# Nanobody design against a Terriglobia VapC toxin

The target was a VapC family toxin of a type II toxin-antitoxin system from Terriglobia.

Target sequence: MRLLLDTHIVLWWLLGDKQLPLLARKLVSDRGNTIFVSPVSIWEIRLKESLGKLSVPADFELRLNAESFEALPLTAKHAHAAGTLPWHHRDPFDRMLVAQAQVEKLQLLTADGVVGAYGSFVVVC

Starting nanobody, numbered sequentially rather than by an antibody scheme: EVQLVESGGGLVQTGGSLRLSCTASGSILRFNSMGWYRQVPGTQYELVAGISRTGLIIYEDSVKGRFTISRDNAKNTLYLQMNSLKPEDTGMYYCAGDDSSTRQNSWGQGTQVTVSS

Here is the predicted structure of the unmutated complex.
Amino acid sequence: MRLLLDTHIVLWWLLGDKQLPLLARKLVSDRGNTIFVSPVSIWEIRLKESLGKLSVPADFELRLNAESFEALPLTAKHAHAAGTLPWHHRDPFDRMLVAQAQVEKLQLLTADGVVGAYGSFVVVC
Amino acid sequence: EVQLVESGGGLVQTGGSLRLSCTASGSILRFNSMGWYRQVPGTQYELVAGISRTGLIIYEDSVKGRFTISRDNAKNTLYLQMNSLKPEDTGMYYCAGDDSSTRQNSWGQGTQVTVSS
Repeated sequence: MRLLLDTHIVLWWLLGDKQLPLLARKLVSDRGNTIFVSPVSIWEIRLKESLGKLSVPADFELRLNAESFEALPLTAKHAHAAGTLPWHHRDPFDRMLVAQAQVEKLQLLTADGVVGAYGSFVVVC
Repeated sequence: EVQLVESGGGLVQTGGSLRLSCTASGSILRFNSMGWYRQVPGTQYELVAGISRTGLIIYEDSVKGRFTISRDNAKNTLYLQMNSLKPEDTGMYYCAGDDSSTRQNSWGQGTQVTVSS
């Protein structure tokens, strides 16, 4: 599978957090899958850190770079698609991830059931 | 707290079939994903089959084409149909689900499957 991770999945995986769903852990650890991470998620993590809402380990970038994850660059095409999404979800970070997955024909891995309303390409764990 | 209870395990000969059931004490719709896991003593749990809320189904390679996961939302039950059973399928089978409200995994107590040669 070609999977784009939502921000919580990225964070929970890198931190070894027990909140990571069992099925998500299997999907991310399966070497037959290609895992994508968006700079949208990195931005959301750093924004929450700067607001004092998230504690991020000093080696976060090293941990991320040590993974076999593919970078998924953000483009104007993604931004246009995000602006036209139905309003199932209001969070601009999540809307951008949904748009990226849709345009790039990736599956989006999320623990947020509301995001599932966007279609079968959303894997809700 | 939703509890998961497995049933349908037992002793079966090679080539036989079993159907495992996992009944939830409440609505299984609260789980974002559910799956069947098996354990050989002294090892980690191995995913056998998983199903997401949006209908993605995953099988371990060794069971593909032989096992079928399904769920019945009206009965709050997850199933595993196991066909063409092999001695290597012997183990304790657990039902587990990711509870969307608690962000914690719920596990059943397990049901034993033994496949004799």

All complexes were modelled, and all binding outcomes were predicted from them rather than measured.

## CDR1 and CDR2 at the target's C-terminus

The first design carried S33A+I51V. In the binder's CDR1, S33 had rested against target L23 and C125, while I51 in CDR2 had only grazed L23. Relative to the starting nanobody, which served as the reference, the pair greatly weakened the predicted association. No reliable binding mode emerged, so the contacts offered no explanation, and both edits were dropped.

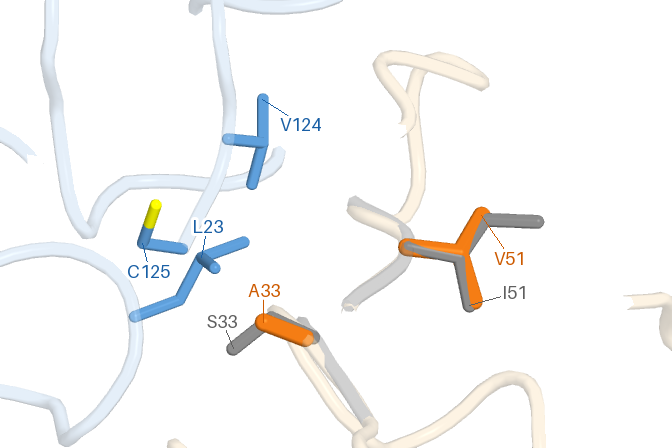
S33A+I51V overlaid on the reference pose by target L23, V124 and C125, with old side chains gray, new ones orange and target residues blue. The close-ups each come from a single predicted structure, whose polar contacts are dashed; the text goes by what most predictions agree on, which may be fewer bonds.

N32F+R103S changed CDR1 and CDR3. Binder N32 had hydrogen-bonded to the target backbone at A111 and C125 and touched V124; binder R103 had also bonded to A111 and leaned on target Q19. Carrying these edits, the binder was predicted to bind far worse than the reference, which stayed. Its placement was uncertain, but phenylalanine cannot make asparagine's side-chain hydrogen bonds and serine lacks arginine's reach, so either could have contributed.

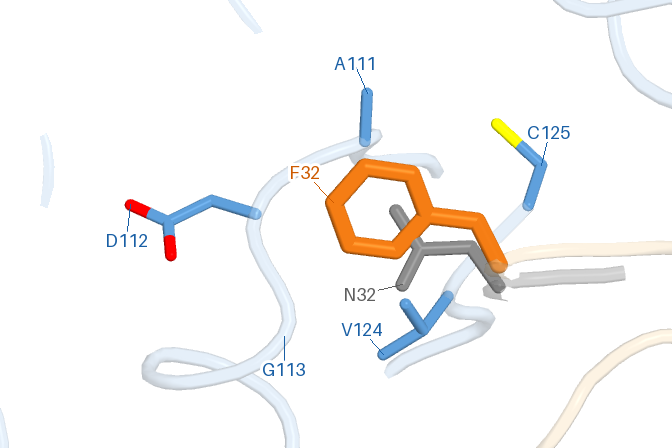
N32F beside target A111, V124 and C125.

S33I+I51N again edited the binder serine against target L23 and C125 and the isoleucine at the fringe of L23. The binder was now expected to bind far less readily, and the reference was kept. The model settled on no clear arrangement. A polar residue at position 51, which usually faces into the nanobody fold, may have unsettled CDR2, although the edits were not separated.

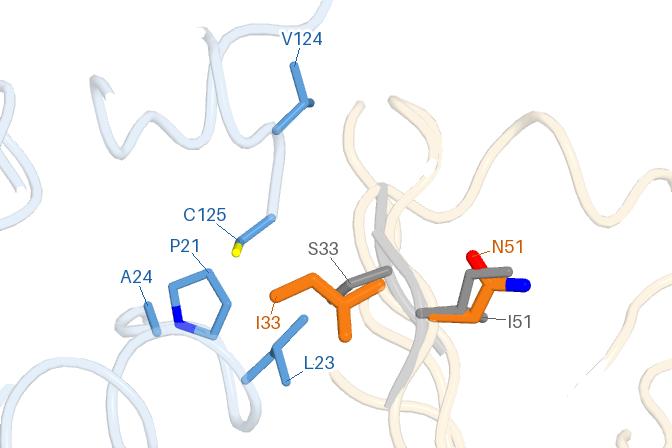
S33I+I51N overlaid on the reference pose near target P21, L23 and C125.

S52K+T54D+L56I reworked CDR2. Binder S52 had brushed target L23, V123 and V124, binder T54 had bonded to the target V122 backbone and touched V124, and binder L56 had met target M1, L27 and V123. The combination severely impaired predicted binding and was discarded. No dependable complex formed; new charges may have been hard to accommodate beside the target's valine-rich strand.

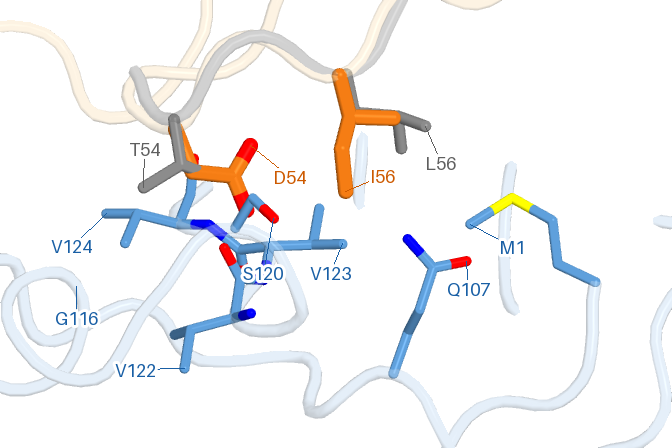
T54D+L56I overlaid on the reference pose beside target M1 and V122 to V124.

S33F+R53A enlarged the binder side chain facing target L23 and C125 and trimmed the arginine that had lain against target V124. After these edits, the binder showed a predicted gain in affinity and became the reference.

The binder shifted, with F33 against target L22 and L23 and A53 making no lasting contact. Binder D98 gained hydrogen bonds to the backbone of those leucines, while binder N32 and T54 lost their bonds to target A111 and V122, respectively. The gain may have come from a closer hold on the target's hydrophobic helix at some cost along its strand, but neither edit could be credited alone.

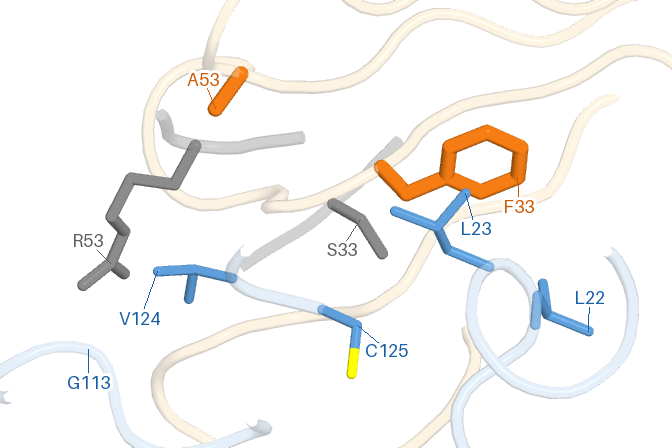
S33F+R53A with target L22, L23, V124 and C125.

## CDR3 near target W12 and P21

F33S+D98W+S100Q restored the CDR1 serine and changed CDR3. Binder F33 had covered target L22 and L23, binder D98 had bonded to their backbone and touched target P21 and L22, and binder S100 had lacked a regular partner. Placed in the reference, the edits shifted predicted binding very favorably, and all were carried forward.

The binder moved again. Its W98 lay against target W12, P21 and A111 and hydrogen-bonded to the Q19 backbone. Binder S33 returned to target L23 and C125, binder N32 recovered its bond to target A111, and binder A53 now touched target V124 and formed a backbone-to-backbone hydrogen bond with it. Binder Q100 stayed disengaged. Tryptophan plausibly suited this patch because its broad ring can cover aromatic and proline surfaces while its NH donates a hydrogen bond.

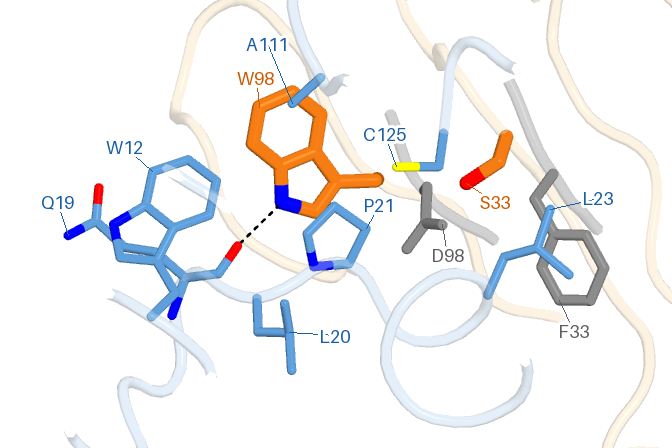
F33S+D98W among target W12, Q19, P21, L23, A111 and C125.

A53R+W98D restored the starting residues where binder A53 had paired with target V124 and binder W98 had spanned target W12, Q19, P21 and A111. Relative to the reference, this greatly weakened the computed association and was not kept. Binder R53 preserved the V124 contacts, but D98 reached only target P21. Binder R103 also lost target W12, and binder N105 lost its contacts with target L20 and P21. This pointed to the tryptophan as a support for CDR3 as a whole, though it was not changed alone.

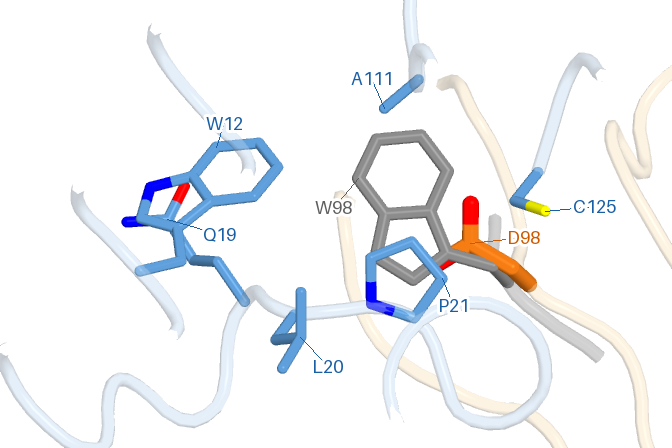
W98D facing target W12, Q19, P21 and A111.

## The surface between target L23 and V124

S33F+I51L put phenylalanine back where binder S33 had met target L23 and C125, and replaced binder I51, which had skimmed L23. Carrying the pair, the binder was predicted to bind worse than the reference, which was retained. F33 kept the serine's partners, and L51 had no persistent contact. However, binder N32 lost its bond to target A111 and its packing against C125, and binder A53 lost its backbone bond to target V124. The ring had been part of a gain earlier, so its fit probably depended on the pose and the accompanying edits.

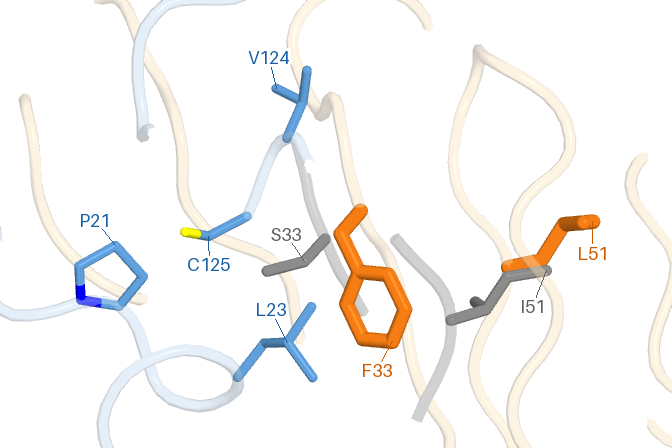
S33F+I51L near target P21, L23, V124 and C125.

S52L+A53R enlarged adjacent CDR2 residues: S52, in light contact with target L23, V123 and V124, and A53, paired with the target V124 backbone. The binder was now expected to bind far less readily, so the reference stood. Binder L52 reached target C125, but binder R53 only grazed target G113, and binder T54 lost its bonds to target V122 and V124. The added bulk may have pried CDR2 off the strand.

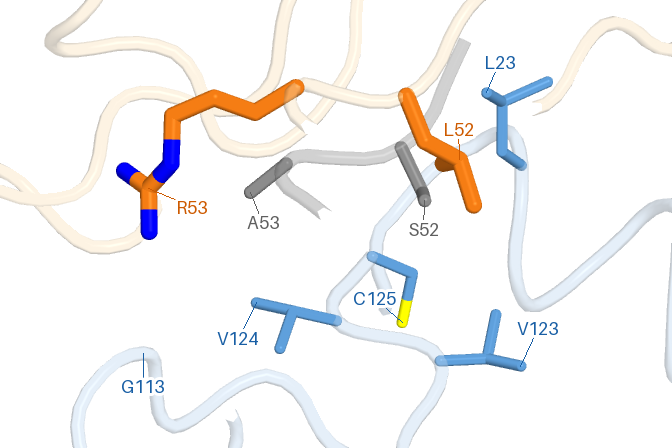
S52L+A53R beside target G113, V123, V124 and C125.

I51Y+A53T replaced the binder isoleucine that had skimmed target L23 and the alanine paired with target V124. The edits hardly moved predicted binding and were not adopted. Y51 remained peripheral, T53 only brushed target V124, and binder I58 lost target L27. Binder S52 gained a hydrogen bond to the target V124 backbone, which may have offset the one lost at position 53.

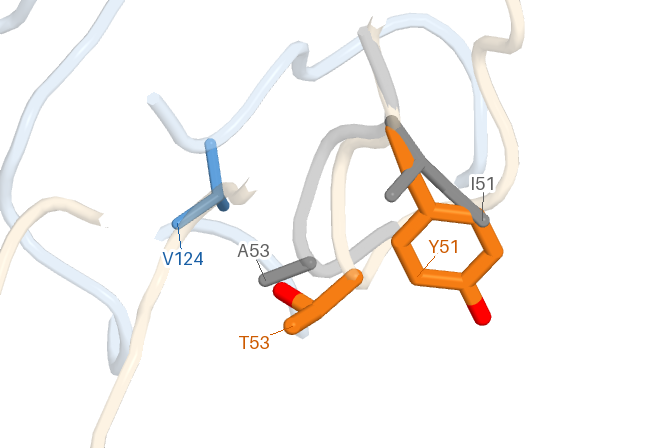
I51Y+A53T next to target V124.

S33W+L56W placed tryptophans where binder S33 had touched target L23 and C125 and binder L56 had touched target M1 and V123. After these edits, the binder showed a large predicted loss in affinity and was set aside. No trustworthy pose emerged; the rings together may have been too bulky to seat.

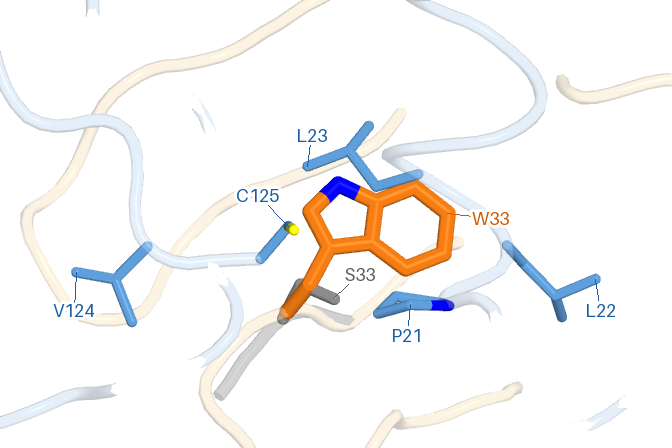
S33W overlaid on the reference pose by target L22, L23 and C125.

## The flanks, from target L20 to Q107 and S120

N32P+I58L+N105D altered every CDR. Binder N32 had bonded to the target backbone at A111 and C125, binder I58 had rested on target L27, and binder N105 had bonded to the target backbone at L20 and L22 while touching P21. Placed in the reference, the edits shifted predicted binding very unfavorably and were dropped.

The binder took a different pose, with P32 skimming target L62 and A66, L58 against target E61 and L62, and D105 salt-bridged to target R63 but near the like charge of target D59. Proline cannot donate hydrogen bonds, nor can a charged aspartate side chain, so the original site probably lost its anchors.

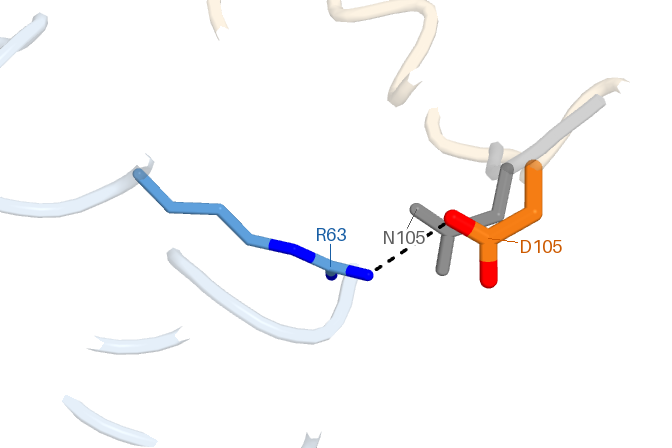
N105D near target R63, with the reference binder overlaid on the new pose.

L56H+A96T changed the CDR2 leucine that had touched target M1 and V123 and the CDR3 alanine that had only grazed target L22. Relative to the reference, the pair strengthened the predicted association, and this design became the new reference.

Binder H56 stayed against target V123 and added hydrogen bonds to target Q107 and the S120 backbone. Binder T96 settled onto target L22, while binder I58 and R103 gained contact with target K26 and Q19, respectively. Histidine likely suited a spot where hydrophobic surface borders polar groups, and threonine may have filled a small gap. Their separate shares were unknown.

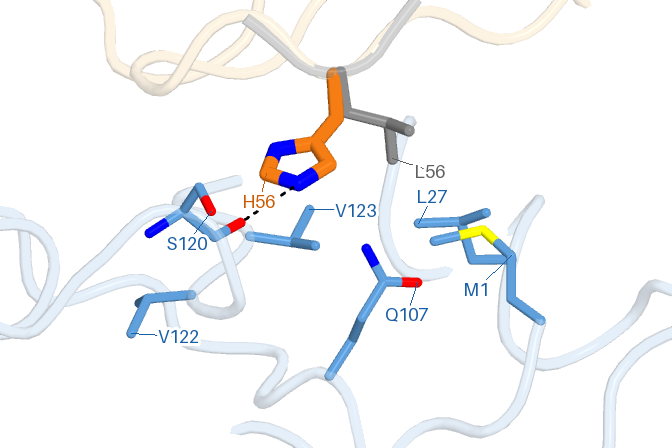
L56H among target M1, Q107, S120 and V123.

S52E+T54G+N105S replaced binder S52, loosely beside target L23, V123 and V124; binder T54, bonded to the target backbone at V122 and V124; and binder N105, bonded to it at L20 and L22. Carrying these edits, the binder was predicted to bind far worse than the reference, which stayed. It could not be placed reliably, perhaps because backbone-binding side chains were removed or shortened on both flanks at once.

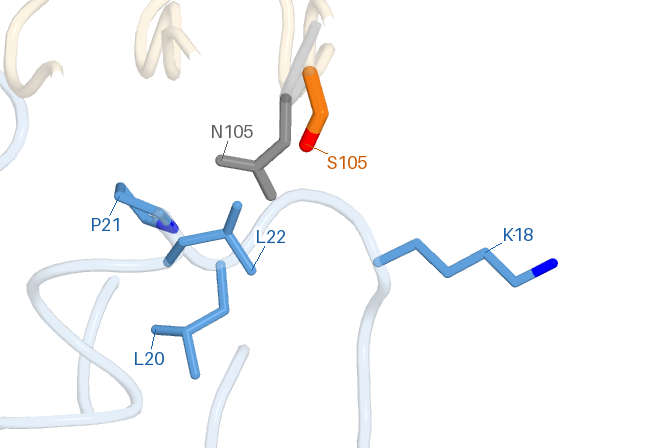
N105S overlaid on the reference pose by target L20, P21 and L22.

G50I+S52Y+R103L enlarged binder G50 and S52, both in glancing contact with target L23, and replaced the CDR3 arginine lying along target W12 and Q19. The binder was now expected to bind far less readily, and the edits were discarded. With no clear complex to inspect, crowding around CDR2 was only a possible cause.

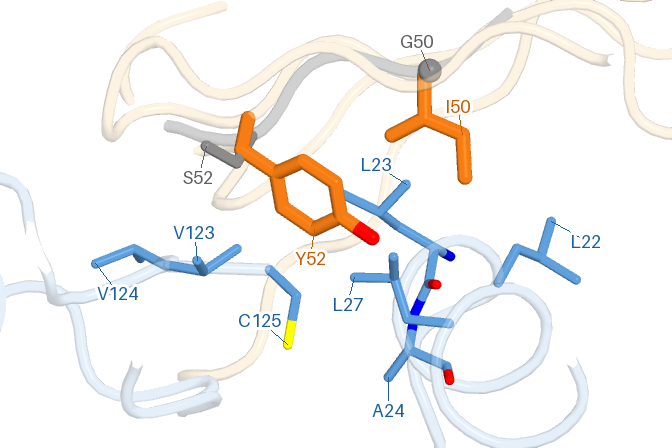
G50I+S52Y overlaid on the reference pose near target L23, V123 and V124.

R103Y+N105H introduced rings where binder R103 had met target W12 and Q19 and binder N105 had bonded to the target L20 and L22 backbone. The pair severely impaired predicted binding, leaving the reference unchanged. No convincing pose was found; the rings may have been unable to reproduce arginine's flexible reach or asparagine's bonding geometry.

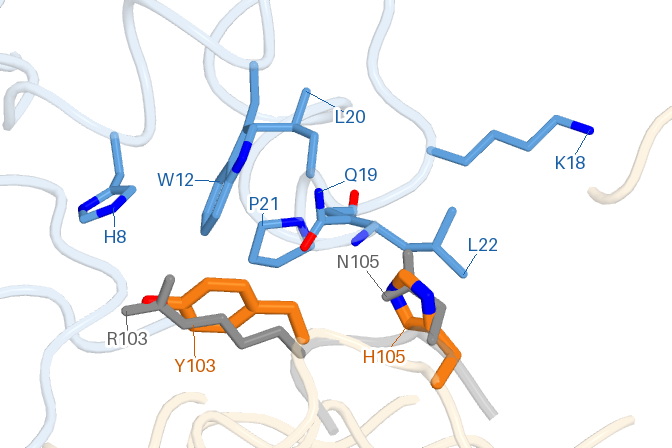
R103Y+N105H with target W12, Q19, L20 and L22.

## The interface as a whole

The best design carried R53A+L56H+A96T+D98W+S100Q. It was predicted to bind far better than the starting nanobody, through a confidently modelled interface.

Final sequence: EVQLVESGGGLVQTGGSLRLSCTASGSILRFNSMGWYRQVPGTQYELVAGISATGHIIYEDSVKGRFTISRDNAKNTLYLQMNSLKPEDTGMYYCTGWDQSTRQNSWGQGTQVTVSS

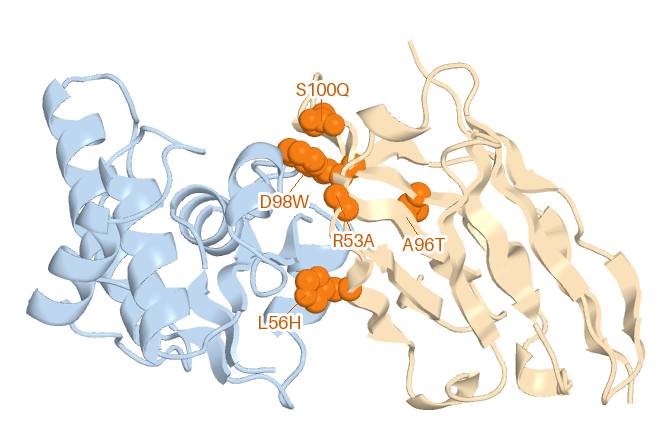
The final complex, with the target pale blue, the binder pale orange and side chains that differ from the start as orange spheres.

The predictions favored a binder that hydrogen-bonded to the target's backbone while covering the hydrophobic surfaces beside it. In CDR3, that meant a large aromatic donor, W98, against target W12 and P21, supported by long R103, the amide of N105 and compact T96. Along the target's C-terminal strand, they favored the binder's amide N32, small S52 and A53, hydroxyl-bearing T54 and a polar ring, H56, reaching target Q107 and S120. The binder's hydrophobic Y37, L47, I58 and W107 covered the target helix from L22 to L27, while binder Q100 had no evident role.

Serine was the favored residue at binder position 33 once W98 was present, and phenylalanine was context-dependent. The predictions disfavored designs that put bulk or charge at binder position 52, removed W98, or replaced N32, T54, R103 or N105. Every design combined edits, so these cautions applied more firmly to the combinations than to any single position.